Stepwise changes to a nanobody designed against a histidine phosphatase family protein

The target was a histidine phosphatase family protein from an Alphaproteobacteria bacterium.

Target sequence: MIIPLKPFYFIRHGETDWNRRNLIMGSQDIPLNEVGFSQAHEASSILANEGFGVIISSPRIRAKQTAEVISKKTNKMILFEEGLAEITWGEAEGQPPDPTKSIFNDADRPPGAETFSAFQGRVVEAIRAVLLREKIPLIVSHGGVFKALTYYLGYQDLRSSNCTPYLFKPPSEFSRLWLVCPLCQKG

Starting nanobody, numbered sequentially along the chain: EVQLVESGGGLVQAGDSLRLSCTASGRIPRNSVSAWFRQAPGKEREFVSVIQWLGGATDYADSVRGRFSISADSAKNTVYLQMNSLKPEDTAVYYCAVARLRGDPDIYLEDSIDHWGQGTQVTVSS

In silico complex, binder last:
């Protein structure tokens, strides 16, 4: 499955209390905390003059809340995409991560969790579908989604902090490498 | 400003290996890309390999894919090009380049190179 060769923006939702407590969220619908809203406001300022025309959000409340802050600042419409929801963690939801296990290893996935391969497949298809439909979107989603996407693009273990905005640039004429560019406050 | 110094070139026979190094005078930002280009006599400079410092993703020109390997050591501000199974057509001056990633969706990598090294000669005899 080939992702259309078009630029797009990506941002992981702001902090939740379960991020602060180092607890696995997965399918649990945990809202932003006060820090998370502050992060979303800061990110909205960074994104204010960027070249996206629509916001495509995961349906999880933490992503929706992040998208709403950005939408108010930028006046861009929010649409929801189910395939951008975070990887499920089954019986491990609400527990601390096990540092001896790898999200990339399907044998390490807890009971009731989707495999990384199934998760990556739905993420790539969701992003492909969005990019076929929209000219330049901002995707508001999750840390696992960022990992699955960048791993598909050839990055080994690239991680996003809460509310760091990125620009994904398609390959140039001499390289097939997608570039993953973190954005910062313009000086 | 950042200066780039290449080393490790030389004269070798076909089938040999060489390892090129490119050391930066200052810290290379993680939002940077390092690349190798080469220029054979009478030819245009051509792309060889690229690495994005953030996340370690790499790519190669088709002519070197499977034979060359690019890597980076952030502690040493150094990018390497391991060149295996060298051929006479690999003979060239090899240049290290650094580009800062730009947040503009319309500016591509080839327009972004900020710094070039002076080059190191690689000669592969039959």
């Amino acid at each position: 499955m080939i992702i259309p060769l078009k630029p797009f923006y990506f941002i992981r939702h702001g902090e939740t209390d379960w991020n602060r407590r180092n607890l696995i969220m997965g399918s649990q619908d945990i809202p932003l905390n006060e820090v998370g809203f502050s992060q979303a406001h800061e990110a909205s300022s960074i994104l204010a003059n960027e070249g996206f025309g629509v916001i495509i959000s995961s349906p999880r409340i933490r992503a929706k809340q992040t998208a709403e802050v950005i939408s108010k600042k930028t006046n861009k419409m929010i649409l929801f995409e189910e395939g951008l929801a975070e990887i499920t963690w089954g019986e491990a939801e609400g527990q601390p991560p096990d540092p001896t296990k790898s999200i990339f290893n399907d044998a390490d996935r807890p009971p009731g969790a989707e495999t990384f391969s199934a998760f990556q497949g739905r993420v790539v298809e969701a992003i492909r579908a969005v990019l076929l439909r929209e000219k330049i979107p901002l995707i508001v989603s999750h840390g696992g989604v960022f990992k699955a996407l960048t791993y598909y693009l050839g990055y080994q273990d690239l991680r996003s902090s809460n509310c760091t905005p990125y620009l994904f640039k398609p390959p140039s004429e001499f390289s097939r490498l997608w570039l993953v560019c973190p954005l910062c406050q313009k000086g | 400003e950042v200066q780039l110094v290449e080393s490790g070139g030389g004269l070798v026979q076909a089938g040999d290996s060489l390892r090129l190094s490119c050391t930066a005078s200052g810290r290379i930002p993680r939002n940077s890309v390092s690349a190798w280009f080469r220029q054979a006599p009478g030819k245009e400079r051509e792309f060889v390999s690229v690495i994005q410092w953030l996340g370690g993703a790499t790519d190669y020109a088709d002519s070197v894919r499977g034979r060359f390997s690019i890597s980076a050591d952030s502690a040493k501000n150094t990018v390497y090009l391991q060149m295996n199974s060298l051929k006479p057509e690999d003979t060239a001056v090899y240049y290290c380049a650094v580009a800062r990633l730009r947040g503009d969706p319309d500016i591509y990598l080839e327009d972004s190179i900020d710094h070039w090294g002076q080059g190191t000669q690689v000669t592969v005899s039959s």

All structures were computed rather than measured, so every effect on binding is a prediction.

Trial 1 gave the binder glutamine in place of Ala57 and isoleucine in place of Leu109, and predicted affinity was far lower. Ala57 in CDR2 had rested against target Tyr155, and Leu109 in CDR3 against target Phe174. The variant could not be placed reliably, so the cause remained unclear.

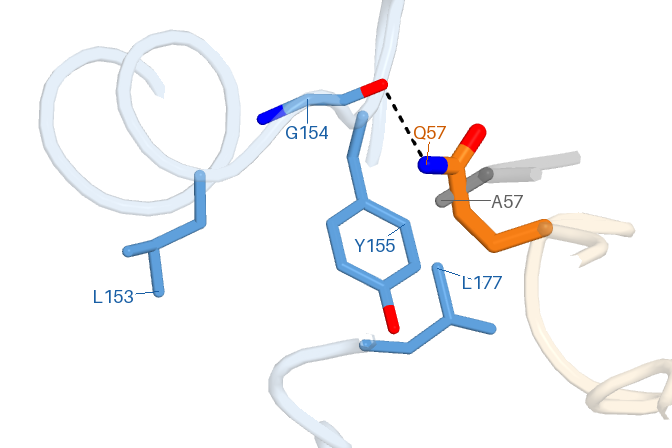
Glutamine (orange) in place of binder Ala57 (gray), with target Gly154, Tyr155 and Leu177 (blue). Here and below, any dashes link polar atoms that lie close in one sampled model; the discussion ignores those that don't recur across predictions.

Trial 2 put glutamate in place of Asp59, phenylalanine in place of Leu101, glycine in place of Asp104 and valine in place of Glu110. Predicted affinity decreased sharply from the start. The original residues had contacted target Ser175 and Arg176, Leu179 and Cys181, Lys169, and Phe174, respectively. No dependable complex emerged, and no single change could be blamed.

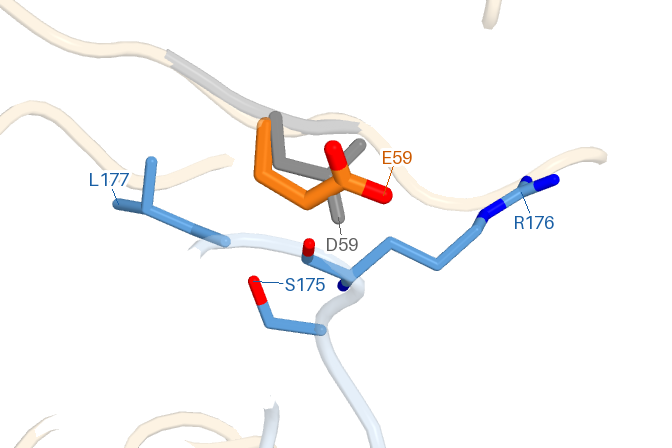
Glutamate in place of binder Asp59, overlaid on the earlier pose, with target Ser175, Arg176 and Leu177.

In trial 3, isoleucine in place of Pro105 increased predicted affinity. This CDR3 position kept its packing against target Pro7 and Leu167 and added Ile136, suggesting that the branched side chain filled this nonpolar patch better. Binder Val50 also reached target Leu177, and binder Gly55 formed a backbone-to-backbone hydrogen bond with target Gln156. The variant became the template, the best design so far and the basis for further changes.

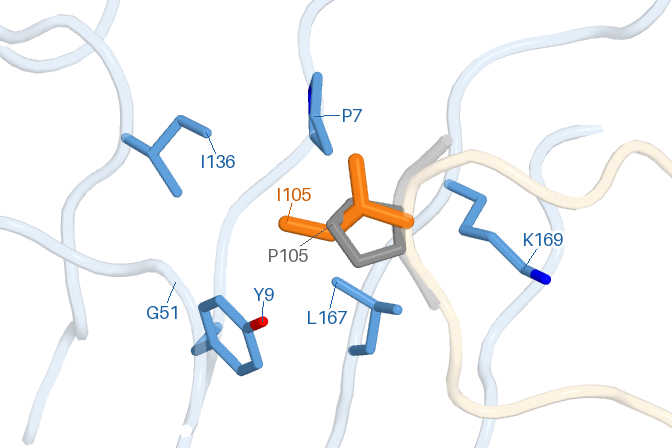
Isoleucine in place of binder Pro105, with target Pro7, Ile136 and Leu167.

Trial 4 combined isoleucine in place of both Val33 and Gln52, asparagine in place of Gly56 and alanine in place of Gly103. The variant was predicted to bind more tightly and became the template. In CDR2, position 52 traded hydrogen bonds to target Tyr155 and Val180 for purely nonpolar packing against target Tyr155 and Leu177. The backbone of binder Ala103 bonded to target Lys169, while binder Ile33 and Asn56 made no lasting contact. The binder shifted, and its framework residues Phe37 and Phe47 left target Phe174. The gain could not be assigned to one change.

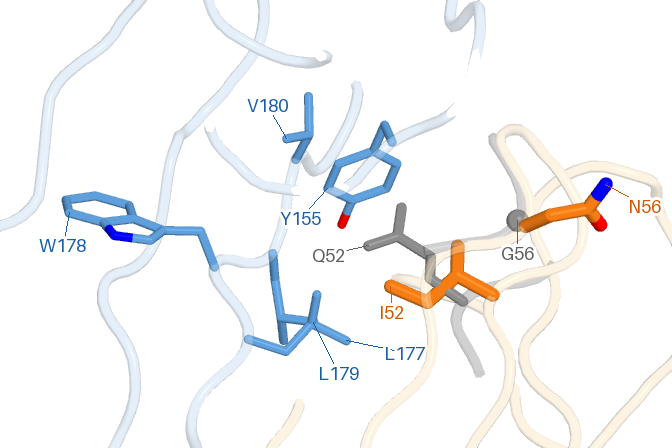
Isoleucine in place of binder Gln52 and asparagine in place of Gly56, with target Tyr155, Leu177 and Val180.

Trial 5 put leucine in place of Ile52, isoleucine in place of Leu54, glycine in place of Ile107 and serine in place of Tyr108. Predicted affinity was lower, and the template stayed. In a shifted pose, binder Leu52 and Ile54 gained packing against target Leu179 and Leu158, respectively. However, position 107 lost its packing against target Leu179 and position 108 its hydrogen bond to target Ser175, losses that may have outweighed the gains.

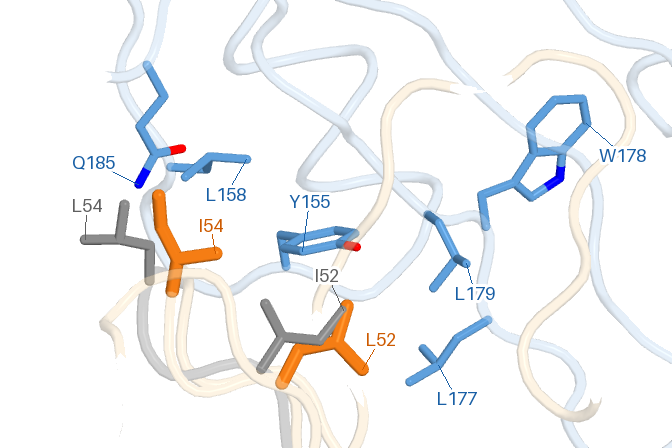
Leucine in place of binder Ile52 and isoleucine in place of Leu54, with target Tyr155, Leu158 and Leu179.

In trial 6, asparagine in place of Trp53 left predicted affinity about the same and was not kept. Neither residue steadily touched the target, which probably explained the tolerance, although some contacts elsewhere rearranged.

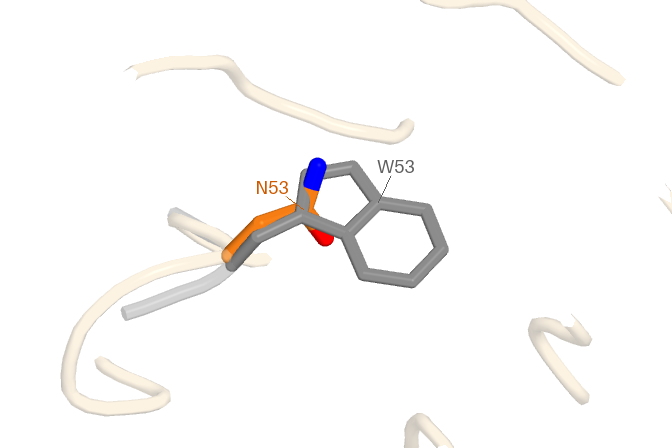
Asparagine in place of binder Trp53, with no target residue close enough to draw.

Trial 7, with asparagine in place of Asp59, was predicted to bind far more weakly. The CDR2 aspartate had packed against target Arg176 and hydrogen-bonded to its backbone. Asparagine instead contacted target Ser175, Leu177 and Leu179 in a different pose. Because the two side chains are similar in size, the negative charge near the arginine probably helped to position the binder.

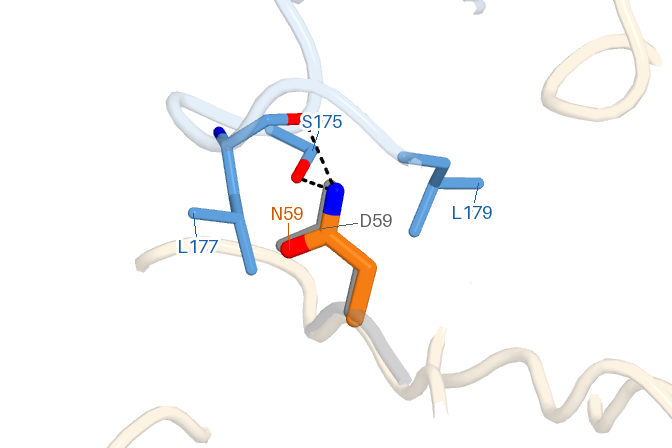
Asparagine in place of binder Asp59, the old binder overlaid on the new pose, with target Ser175, Leu177 and Leu179.

Trial 8 introduced phenylalanine in place of Leu101 and leucine in place of Ile105, and predicted affinity decreased greatly. The ring reached target Leu179 and Val180 as well as Cys181, but position 105 lost its backbone hydrogen bond to target Lys169 and only grazed Leu179. Binder Asp59 also lost its bond to target Arg176. Wider packing at one position apparently did not offset these losses.

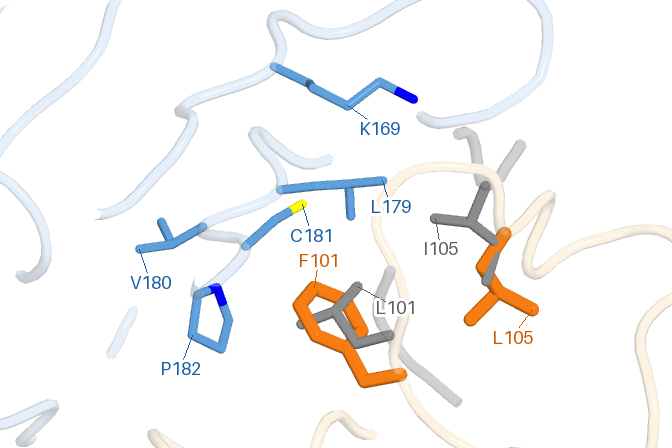
Phenylalanine in place of binder Leu101 and leucine in place of Ile105, with target Lys169, Leu179 and Cys181.

With glycine in place of Ile52 and serine in place of Arg102, trial 9 had far lower predicted affinity. No reliable pose was found. Binder Arg102 had only brushed target Cys181, so removing the side chain that lay against target Tyr155 and Leu177 was the likelier cause, though it was not tested alone.

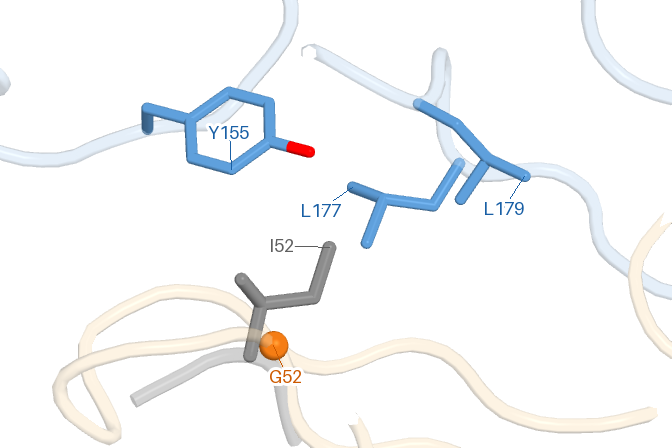
Glycine in place of binder Ile52, with target Tyr155, Leu177 and Leu179.

Trial 10 put serine in place of Gly55, arginine in place of Leu101, aspartate in place of Ile105 and asparagine in place of Tyr108, a set expected to hurt binding severely. These positions had contacted target Gln156, Cys181, Lys169 and Ser175, respectively. The new charges may have suited the largely nonpolar target strands poorly, but the model was too uncertain to tell.

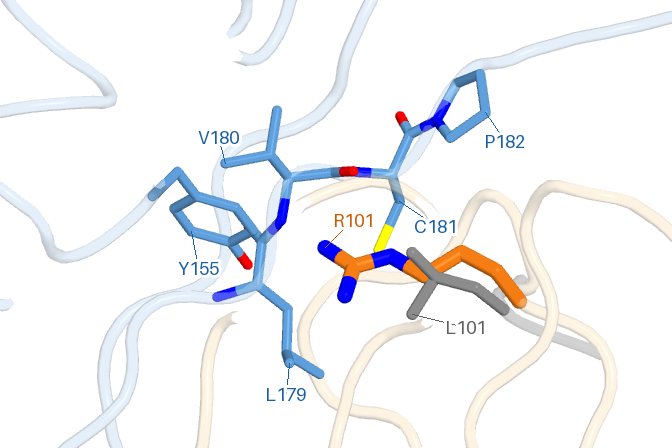
Arginine in place of binder Leu101, overlaid on the earlier pose, with target Leu179, Val180 and Cys181.

Trial 11 combined asparagine in place of Trp53, leucine in place of Ala57, proline in place of Ile105 and serine in place of Tyr108. Predicted affinity was much lower. Binder Leu57 spread over target Gly154, Tyr155 and Leu177, but the pose shifted, and hydrogen bonds from binder positions 55 and 108 to target Gln156 and Ser175 disappeared. Reversing the change from trial 3 may have contributed.

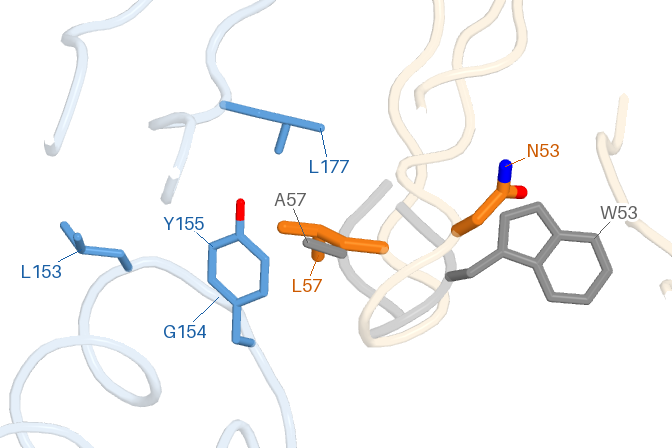
Leucine in place of binder Ala57 and asparagine in place of Trp53, with target Gly154, Tyr155 and Leu177.

In trial 12, aspartate in place of Ile105 alone decreased predicted affinity sharply. The backbone hydrogen bond to target Lys169 survived, so the contacts did not readily explain the loss. A carboxylate is costly to remove from water and may have been unwelcome near the nonpolar patch around target Leu167.

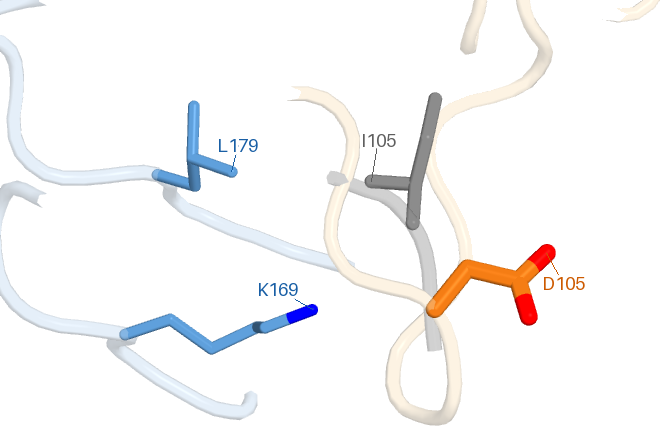
Aspartate in place of binder Ile105, with target Lys169 and Leu179.

Leucine in place of Gly55, in trial 13, was expected to hurt binding greatly. No trustworthy complex was obtained. Glycine had bonded backbone to backbone with target Gln156, a close approach that may have required its small size or flexibility.

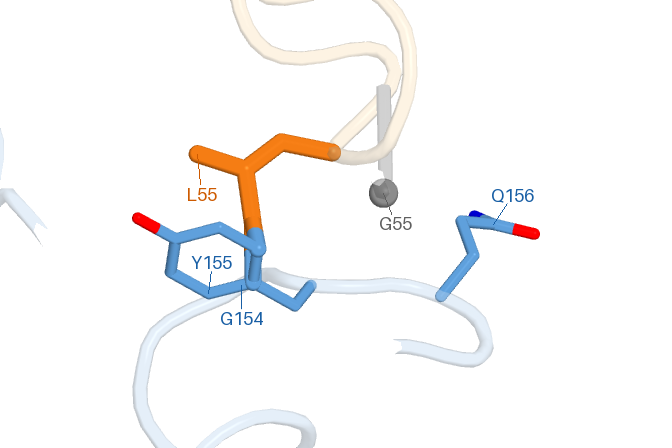
Leucine in place of binder Gly55, with target Gly154, Tyr155 and Gln156.

Trial 14 paired leucine in place of Gly55 with asparagine in place of Asp59, and predicted affinity was far lower, as with either alone. With the partners of target Gln156 and Arg176 both replaced, the binder found no credible position.

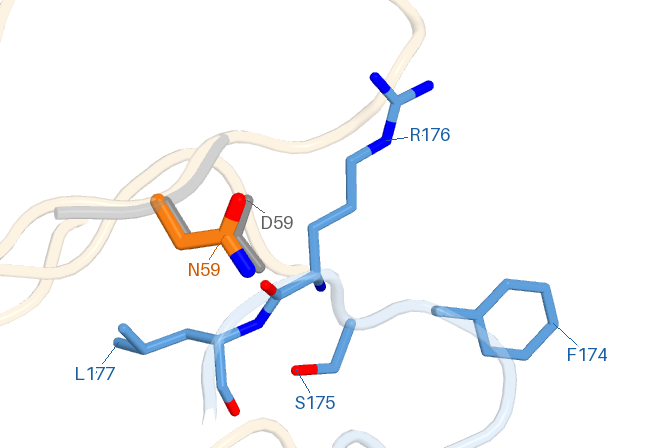
Asparagine in place of binder Asp59, overlaid on the earlier pose, with target Ser175, Arg176 and Leu177.

Trial 15 put valine in place of Ile52 and aspartate in place of Tyr108. Predicted affinity was higher than for the trial 4 template, and both changes were kept. Valine held target Tyr155 but gave up Leu177, and aspartate lost the tyrosine's contacts with target Ser175. Elsewhere, binder Ile33 in CDR1 reached target Leu179, and binder Phe47 returned to target Phe174 and Ser175. The smaller side chains may have let these residues settle closer, but neither change was isolated.

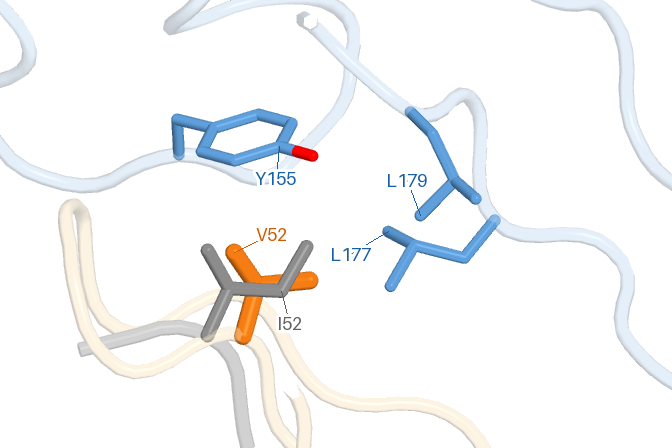
Valine in place of binder Ile52, with target Tyr155, Leu177 and Leu179.

In trial 16, isoleucine in place of Leu54 left predicted affinity essentially unchanged, and the template stayed. Both isomers lay against target Leu158, suggesting that this nonpolar contact tolerated either shape.

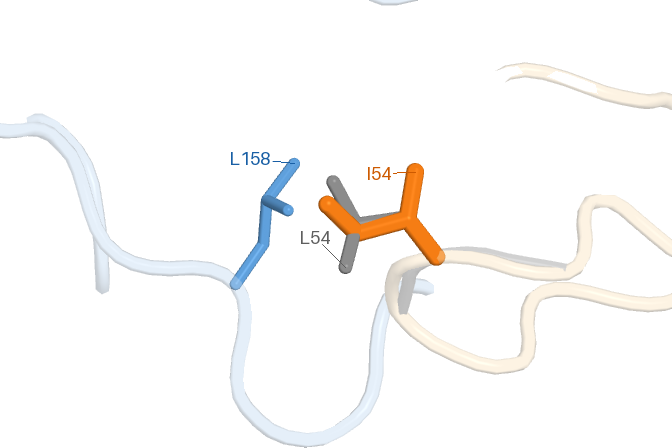
Isoleucine in place of binder Leu54, with target Leu158.

Trial 17 put proline in place of Gly55, glycine in place of Ala57, phenylalanine in place of Leu101 and lysine in place of Arg102. The variant was predicted to bind far more weakly, and its placement was uncertain. Proline, rigid and lacking an amide hydrogen, may have disrupted the bond to target Gln156, while glycine removed a methyl group from target Tyr155 and Leu177. The CDR3 changes, beside target Leu179, Cys181 and Lys169, could also have contributed.

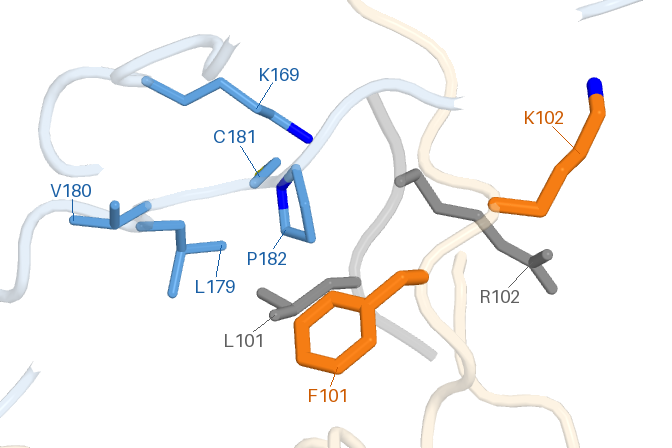
Phenylalanine in place of binder Leu101 and lysine in place of Arg102, overlaid on the earlier pose, with target Lys169, Leu179 and Cys181.

The best design came from trial 15. It carried Ile33, Val52, Asn56, Ala103, Ile105 and Asp108, had a confidently modelled interface, and was predicted to bind far more tightly than the start.

Final sequence: EVQLVESGGGLVQAGDSLRLSCTASGRIPRNSISAWFRQAPGKEREFVSVIVWLGNATDYADSVRGRFSISADSAKNTVYLQMNSLKPEDTAVYYCAVARLRADIDIDLEDSIDHWGQGTQVTVSS

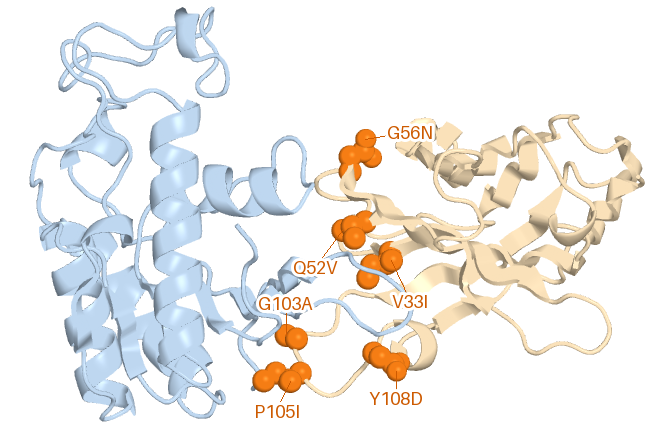
The final complex, with the target pale blue, the binder pale orange and side chains that differ from the start as orange spheres.

Overall, the predictions favored aliphatic binder side chains on the target's nonpolar surfaces: Ile105 against Pro7 and Leu167, Val52 and Ala57 against Tyr155, leucine or isoleucine at 54 against Leu158, and Leu101 against Leu179 and Cys181. Around these, the CDR3 backbone bonded to target Lys169, binder Phe47 lay against target Phe174, and binder Asp62 formed a salt bridge with target Arg176. Single changes gave the clearest support to isoleucine at 105, glycine at 55 beside target Gln156, and aspartate at 59 beside target Arg176. The predictions disfavored a negative charge at 105, bulk at 55 and loss of the charge at 59. Glycine at 52 and phenylalanine or arginine at 101 also looked worth avoiding, although they were tried only alongside other changes.